# Shaping a nanobody against a viper phospholipase

We start with a nanobody that sits against acidic phospholipase A2 CM-II from Bitis, touching it with all three CDR loops and part of its framework.

Target: DLTQFGNMINKMGQSVFDYIYYGCYCGWGGQGKPRDATDRCCFVHDCCYGKMGTYDTKWTSYKYEFQDGDIICGDKDPQKKELCECDRVAAICFANSRNTYNSKYFGYSSSKCTETEQC

Starting nanobody: QVQLQESGGGLVQAGGSLRLSCAKSGRNISIDVMGWFRQAPGKEREFVAAIIAVLDASNYADSVKGRFTILRDKGMNTAYLQMNSLEPEDTAVYYCAAKAFRGGGLSGENFWGQGTQVTVSS

Computed backbone of the complex, before any changes:
């Protein structure tokens, strides 16, 4: 769920606040080209959620653990495991992309998000 | 159909305090993030503070850390910004912002208030 995803981000060493108003896909979502590697993390995450249709990605809880700096998605329900994997990949992606994070994309206007990229 | 109304702005002397309020009305939607931005004349709108309800966590711009505190009610229908030790550089129009996440991801609907003027005299 949303709380679990936020906790994954924090456990990987990042602040959730850096990613709620960022670029085209870590903010409004749904339009434009991803601005950089960090924004692409959110683009891919949105695409991953899209494969799940109308599944309640916000409030569905899954079983997961942290072990040795990694996230282990161990839920036996295949849909919950897939949801967890979407969140895991994004949390790791944010950490791996931190070196190119640019504050100029913080608070980025949705009007600049044109030429929508397809999943 | 979501409306945000700021209040509590005004004129205050340097070193003084103000408390801004932001009330949500209109469509009955659960708000996940409430925050404050400000814009000084001739400058870009800048982040001031935000609170994420489900994490019960707050963040602040470096320029206001230790002086400003963001608060909220349990239902996220009202947010507050307690501003202490005000400086002339804090002079700006302060905008309330709210976000409702569209799903478990970080994108969603954003809502903005009309703004309230804060003027800090020397």
């Amino acid at each position: 769920d949303l709380t679990q995803f936020g906790n994954m981000i924090n456990k990987m060493g990042q602040s959730v606040f850096d990613y709620i108003y960022y670029g085209c896909y870590c903010g409004w979502g749904g339009q434009g080209k991803p601005r950089d590697a960090t924004d692409r993390c959110c683009f891919v995450h949105d695409c991953c959620y899209g494969k799940m249709g109308t599944y309640d990605t916000k409030w569905t809880s899954y079983k997961y653990e942290f072990q040795d700096g990694d996230i282990i998605c161990g839920d036996k329900d295949p849909q919950k495991k897939e949801l967890c994997e979407c969140d895991r990949v994004a949390a790791i992606c944010f950490a791996n992309s931190r070196n190119t994070y640019n504050s100029k994309y913080f608070g980025y206007s949705s009007s600049k998000c044109t030429e929508t990229e397809q999943c | 159909q979501v409306q945000l109304q700021e209040s509590g702005g005004g004129l205050v002397q340097a070193g003084g305090s103000l408390r801004l309020s932001c009330a949500k009305s209109g469509r009955n939607i659960s708000i996940d993030v409430m925050g404050w931005f400000r814009q000084a004349p001739g400058k870009e709108r800048e982040f001031v503070a935000a609170i994420i309800a489900v994490l019960d966590a707050s963040n602040y711009a470096d320029s206001v850390k230790g002086r400003f505190t963001i608060l909220r009610d349990k239902g996220m229908n009202t947010a507050y910004l307690q501003m202490n030790s005000l400086e002339p550089e804090d002079t700006a129009v302060y905008y309330c912002a709210a976000k409702a996440f569209r799903g478990g991801g970080l994108s969603g609907e954003n809502f903005w208030g009309q703004g309230t003027q804060v003027t800090v005299s020397s």

Numbering is sequential along each chain. The binder's CDR2 covers the target's hydrophobic Val16, Phe17 and Ile20, while Asp32 in CDR1 forms a salt bridge with target Lys58. CDR3 hydrogen-bonds to the target's backbone and sets its own Leu106 against target Phe5, Tyr19 and Phe94.

Every structure and every effect on binding here is computed, not measured. Each trial modifies the best design so far, the incumbent.

## 1. G103S and L106F

With G103S and L106F, predicted affinity is essentially unchanged. In CDR3, Ser103 picks up target Tyr49, and Phe106 reaches target Leu2, Ile9, Val16 and Ile20 while leaving Phe94. The contacts do not explain why this broader packing brings no gain. We keep the starting design.

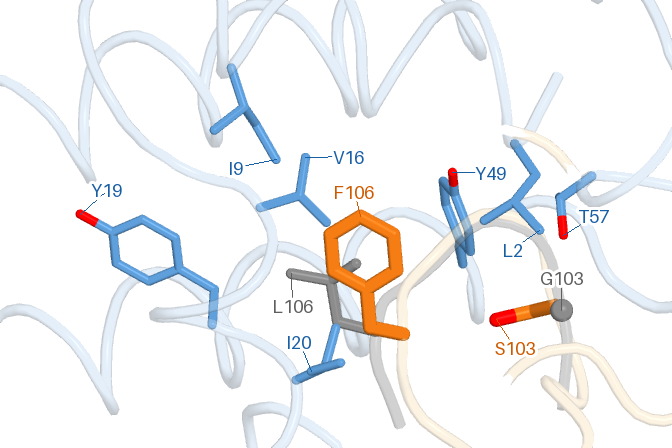
L106F and G103S, with old side chains gray, new ones orange, and target residues including Leu2, Ile20 and Tyr49 blue. Each close-up shows one of several predicted models, with close polar atoms joined by dashes; the text counts only contacts that most of the models share.

## 2. R102P and G103S

Pair R102P with G103S, and predicted affinity is higher. The binder gives up Arg102's hydrogen bond to target Trp28, but its Ser103 backbone now bonds to target Thr57 and Lys58. Those bonds are missing in trial 1, so proline, which restricts the backbone, may be positioning its neighbour. This becomes the incumbent.

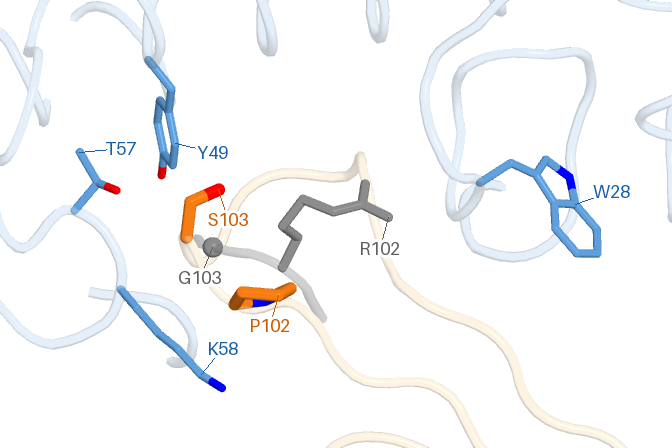
R102P and G103S beside target Trp28, Tyr49, Thr57 and Lys58.

## 3. G104L, S107R and N110I

G104L, S107R and N110I give far lower predicted affinity. The variant cannot be placed reliably, so we have only the old contacts. Isoleucine cannot supply the side-chain hydrogen bond from binder Asn110 to target Gly27, and the other two mutations add bulk that may crowd CDR3.

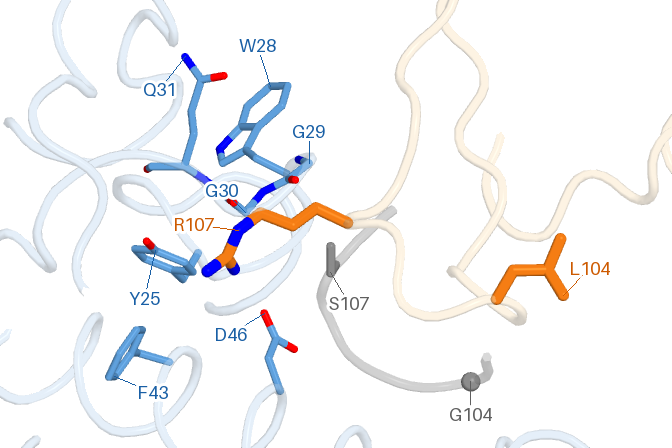
S107R and G104L, laid onto the incumbent's pose, near target Tyr25, Trp28 and Asp46.

## 4. S103G and N110K

Predicted affinity falls sharply with S103G and N110K. Binder Gly103 keeps the backbone bond to target Thr57 but loses the one to Lys58. Binder Lys110 still rests on target Trp28, without the bond to Gly27. A looser loop is a plausible cause.

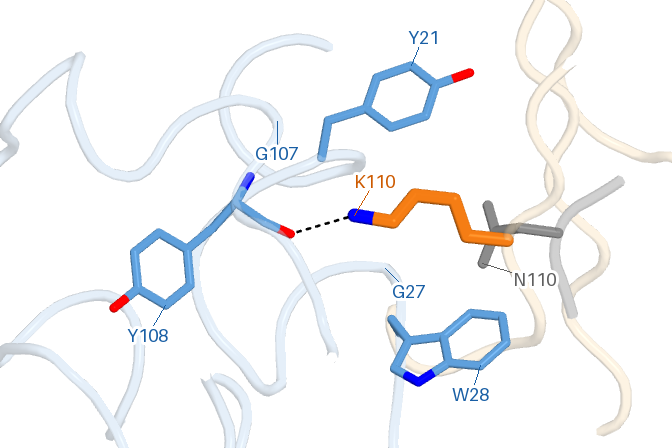
N110K with target Tyr21, Gly27 and Trp28.

## 5. D32I, F101L and S107T

For D32I, F101L and S107T, predicted affinity is much lower, and no dependable arrangement emerges. Isoleucine cannot form the salt bridge that binder Asp32 makes with target Lys58. That is one suspect, though reshaping the CDR3 side chains beside target Ile20 and Asp46 could also matter.

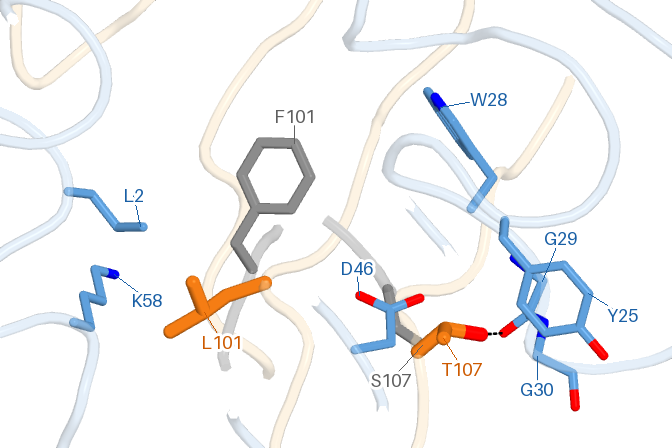
F101L and S107T near target Leu2, Trp28, Asp46 and Lys58.

## 6. I52D, V54E and F101Y

Next come I52D, V54E and F101Y, and predicted affinity drops steeply, leaving the binder's position uncertain. In the incumbent, CDR2's Ile52 covers target Val16, Phe17 and Ile20, and its Val54 meets target Leu2, Thr3 and Trp59. Burying two carboxylates on this largely oily surface is probably costly. We cannot separate out the tyrosine's effect.

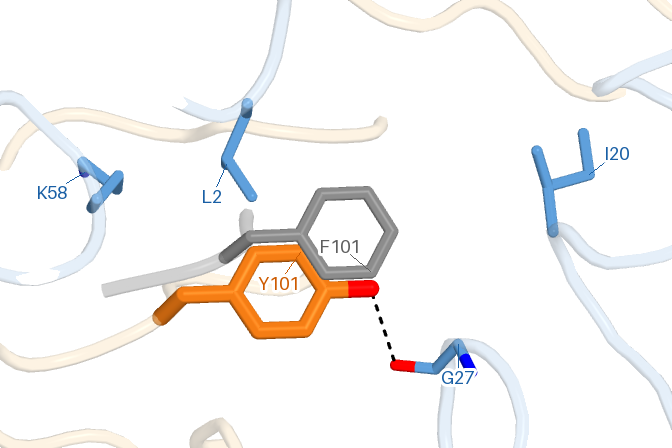
F101Y with target Leu2, Ile20, Gly27 and Lys58.

## 7. K99R and G105A

K99R and G105A leave predicted affinity far lower. Binder Arg99 preserves lysine's bonds to the target's Ile20 and Gly27 backbone, and binder Ala105 meets target Tyr49. Elsewhere CDR3 trades contacts, gaining a hydrogen bond to target Asp46 while its Phe101 leaves target Ile20. These exchanges do not readily explain so large a loss.

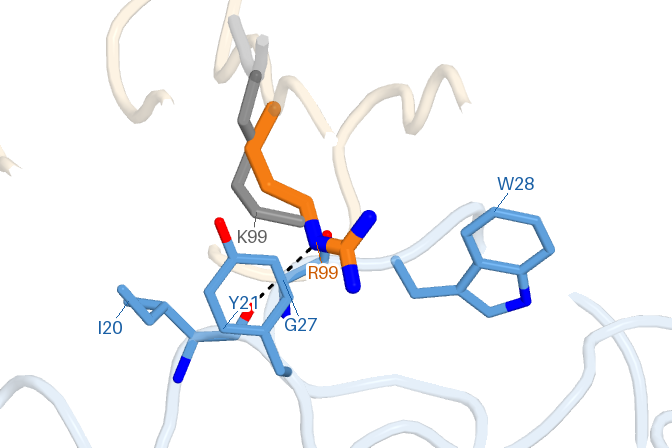
K99R beside target Ile20, Tyr21, Gly27 and Trp28.

## 8. L55A and S103I

With L55A and S103I, we see much lower predicted affinity. Shortening binder Leu55 removes its contact with target Gly6 and Val16. Binder Ile103 leans on target Lys58 but loses both of serine's backbone bonds. The nanobody shifts, perhaps because two anchors weaken together.

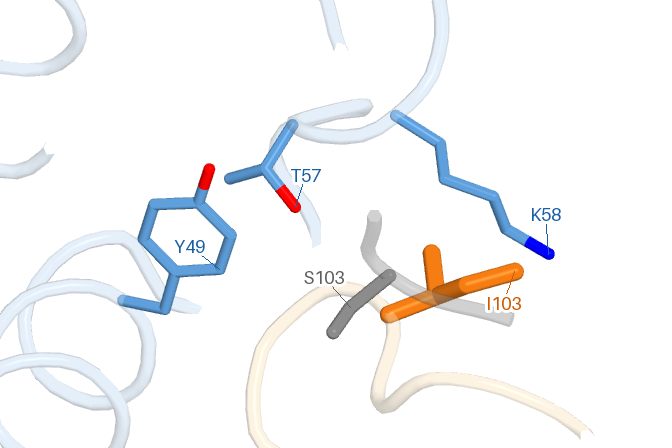
S103I near target Tyr49, Thr57 and Lys58.

## 9. K99S, A100S and L106F

Predicted affinity rises with K99S, A100S and L106F. Binder Leu106 touches target Phe5, Cys42 and Phe94; phenylalanine instead spreads across Leu2, Phe5, Gly6, Ile9, Val16 and Ile20, a hydrophobic pocket suited to a ring. In the binder, Ser99 surrenders lysine's hydrogen bonds, Ser100 makes no lasting contact, and Ser107 gains a side-chain bond to target Asp46.

Remember that L106F brings no net gain in trial 1, so the ring may pay off only with the right surrounding loop. All three mutations carry forward.

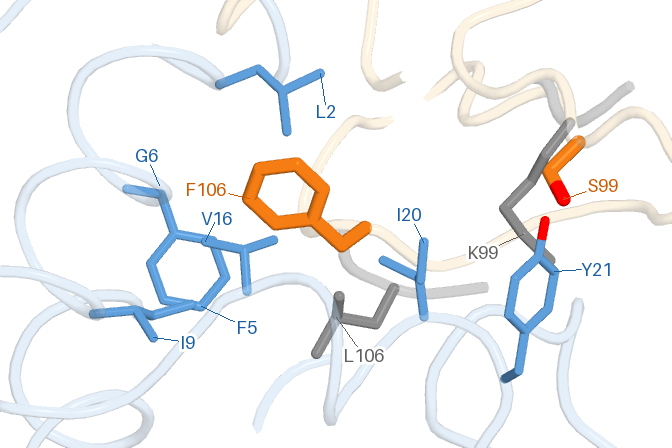
L106F and K99S among target Leu2, Phe5, Ile9, Val16, Ile20 and Tyr21.

## 10. D32N, F101Y and S103D

D32N, F101Y and S103D send predicted affinity far lower. Look at target Lys58: it loses the salt bridge from binder position 32 and the backbone bonds from positions 101 and 103. The new tyrosine finds target Leu2 and Trp59, apparently too little compensation.

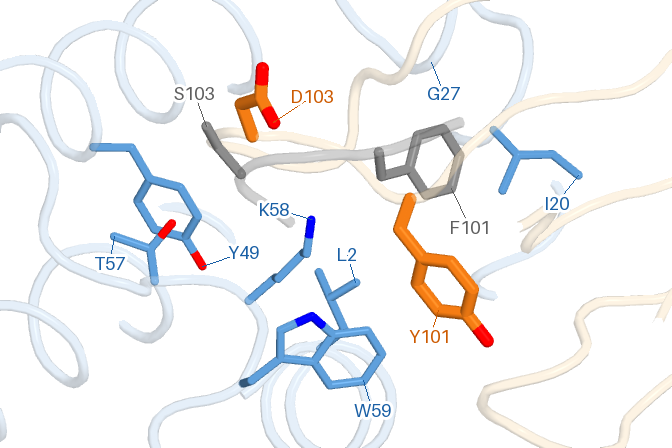
F101Y and S103D with target Leu2, Thr57, Lys58 and Trp59.

## 11. M34F and N110L

Introduce M34F and N110L, and predicted affinity is higher. Binder Asn110 lies against target Trp28, whereas leucine settles on target Tyr21. CDR1's Phe34 grazes that same tyrosine, where methionine has no consistent contact. More nonpolar cover for the ring may explain the gain, and both mutations join the incumbent.

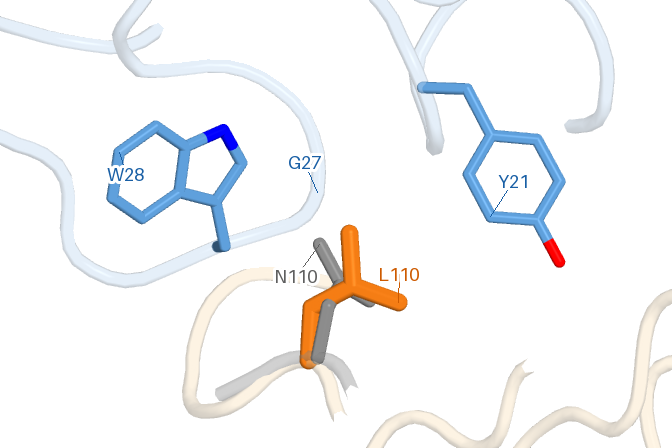
N110L beside target Tyr21, Gly27 and Trp28.

## 12. V54I and F106L

After V54I and F106L, predicted affinity is far lower. Binder Ile54 keeps valine's partners, target Leu2 and Trp59, but binder Leu106 no longer holds the pocket, and the nanobody moves. Leucine does make contacts in earlier designs, so this version of the loop may depend more on the ring.

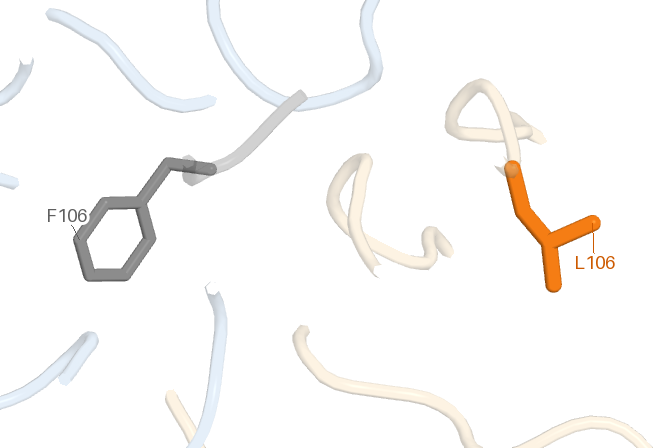
F106L, with the old binder laid onto the new pose and no target residue near enough to draw.

## 13. F106Y and S107I

F106Y and S107I lower predicted affinity greatly. Binder Tyr106 loses the pocket, possibly because its hydroxyl is hard to bury there. Binder Ile107 makes a backbone bond with target Gly29, but lacks the hydroxyl that serine offers target Trp28 and Asp46.

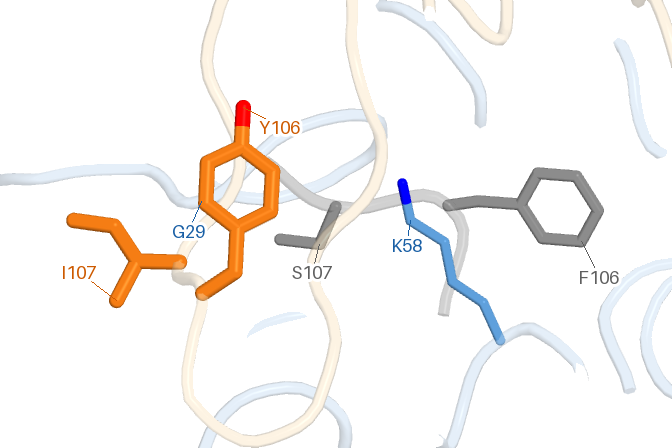
F106Y and S107I near target Gly29 and Lys58, with the old binder laid onto the new pose.

## 14. A57S and G104T

Predicted affinity is much lower with A57S and G104T. Binder Ser57 stays on target Phe17, as alanine does. Where glycine only brushes the target, binder Thr104 bonds to the backbone of target Tyr49 and Tyr55. But the nanobody shifts and its Ser103 loses both backbone bonds, suggesting that the added side chain displaces the loop.

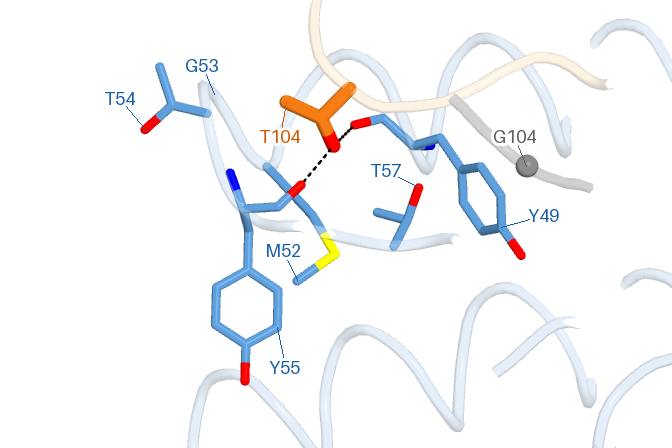
G104T near target Tyr49, Tyr55 and Thr57, with the old binder laid onto the new pose.

## 15. S103D and S107P

Together, S103D and S107P yield far lower predicted affinity. Binder Asp103 finds hydrogen bonds to target Thr57 and Lys58, but sits near target Asp56, which probably repels it. Binder Pro107 forfeits serine's bonds to target Trp28 and Asp46.

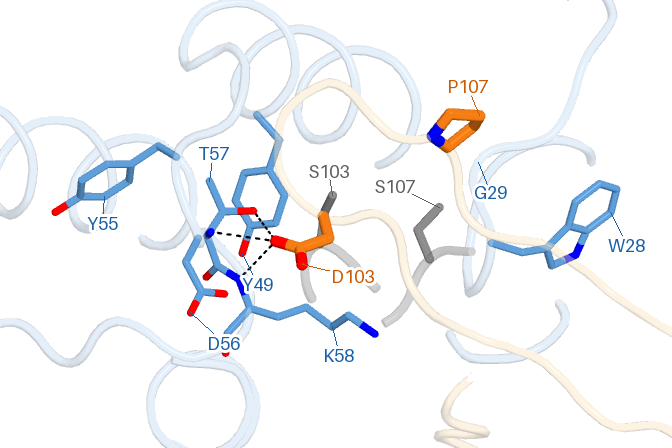
S103D and S107P with target Trp28, Asp56, Thr57 and Lys58.

## 16. S99K, F106L and S107P

With S99K, F106L and S107P, predicted affinity falls a long way. Unlike serine, binder Lys99 bonds to the backbone of target Gly27 and Trp28. Yet the pose changes, and binder positions 106 and 107 both disengage, which likely outweighs those bonds.

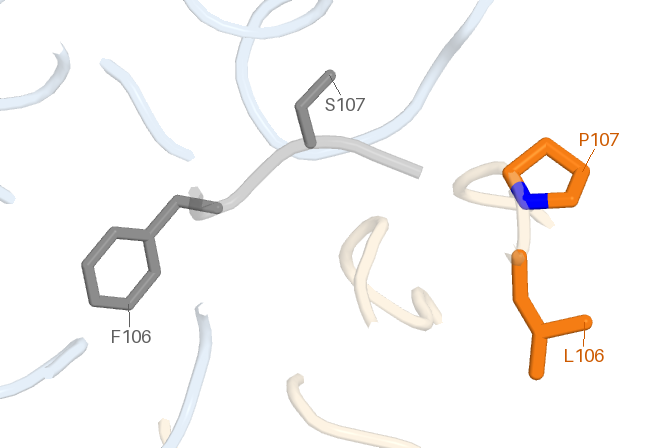
F106L and S107P, with the old binder laid onto the new pose and no target residue near enough to draw.

## What this target wants from a binder

The best design comes from trial 11. It carries M34F, K99S, A100S, R102P, G103S, L106F and N110L, with a confidently modelled interface and far higher predicted affinity than the start.

Final nanobody: QVQLQESGGGLVQAGGSLRLSCAKSGRNISIDVFGWFRQAPGKEREFVAAIIAVLDASNYADSVKGRFTILRDKGMNTAYLQMNSLEPEDTAVYYCAASSFPSGGFSGELFWGQGTQVTVSS

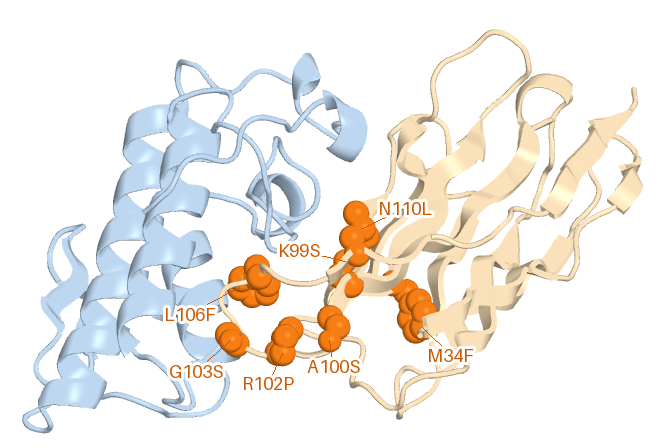
The final complex, with the target pale blue, the binder pale orange and the mutated side chains as orange spheres.

Because mutations always come in groups here, each position's role is an inference. The predictions favor hydrophobic cover in three places: binder Phe106 in the pocket around target Phe5, CDR2's Ile52, Val54 and Leu55 over target Leu2, Val16 and Phe17, and binder Leu110, Phe37 and Phe47 around target Tyr21.

They also favor precise polar anchors: binder Asp32 and the backbone of Phe101 and Ser103 holding target Lys58, and binder Ser107's hydroxyl meeting target Asp46. The preferred CDR3 combines these with Ser99, Pro102 and glycines at 104 and 105.

What they suggest avoiding is charge on CDR2's hydrophobic face, an acid at binder position 103, side chains on those glycines, and any replacement that strips away the anchors or empties the pocket.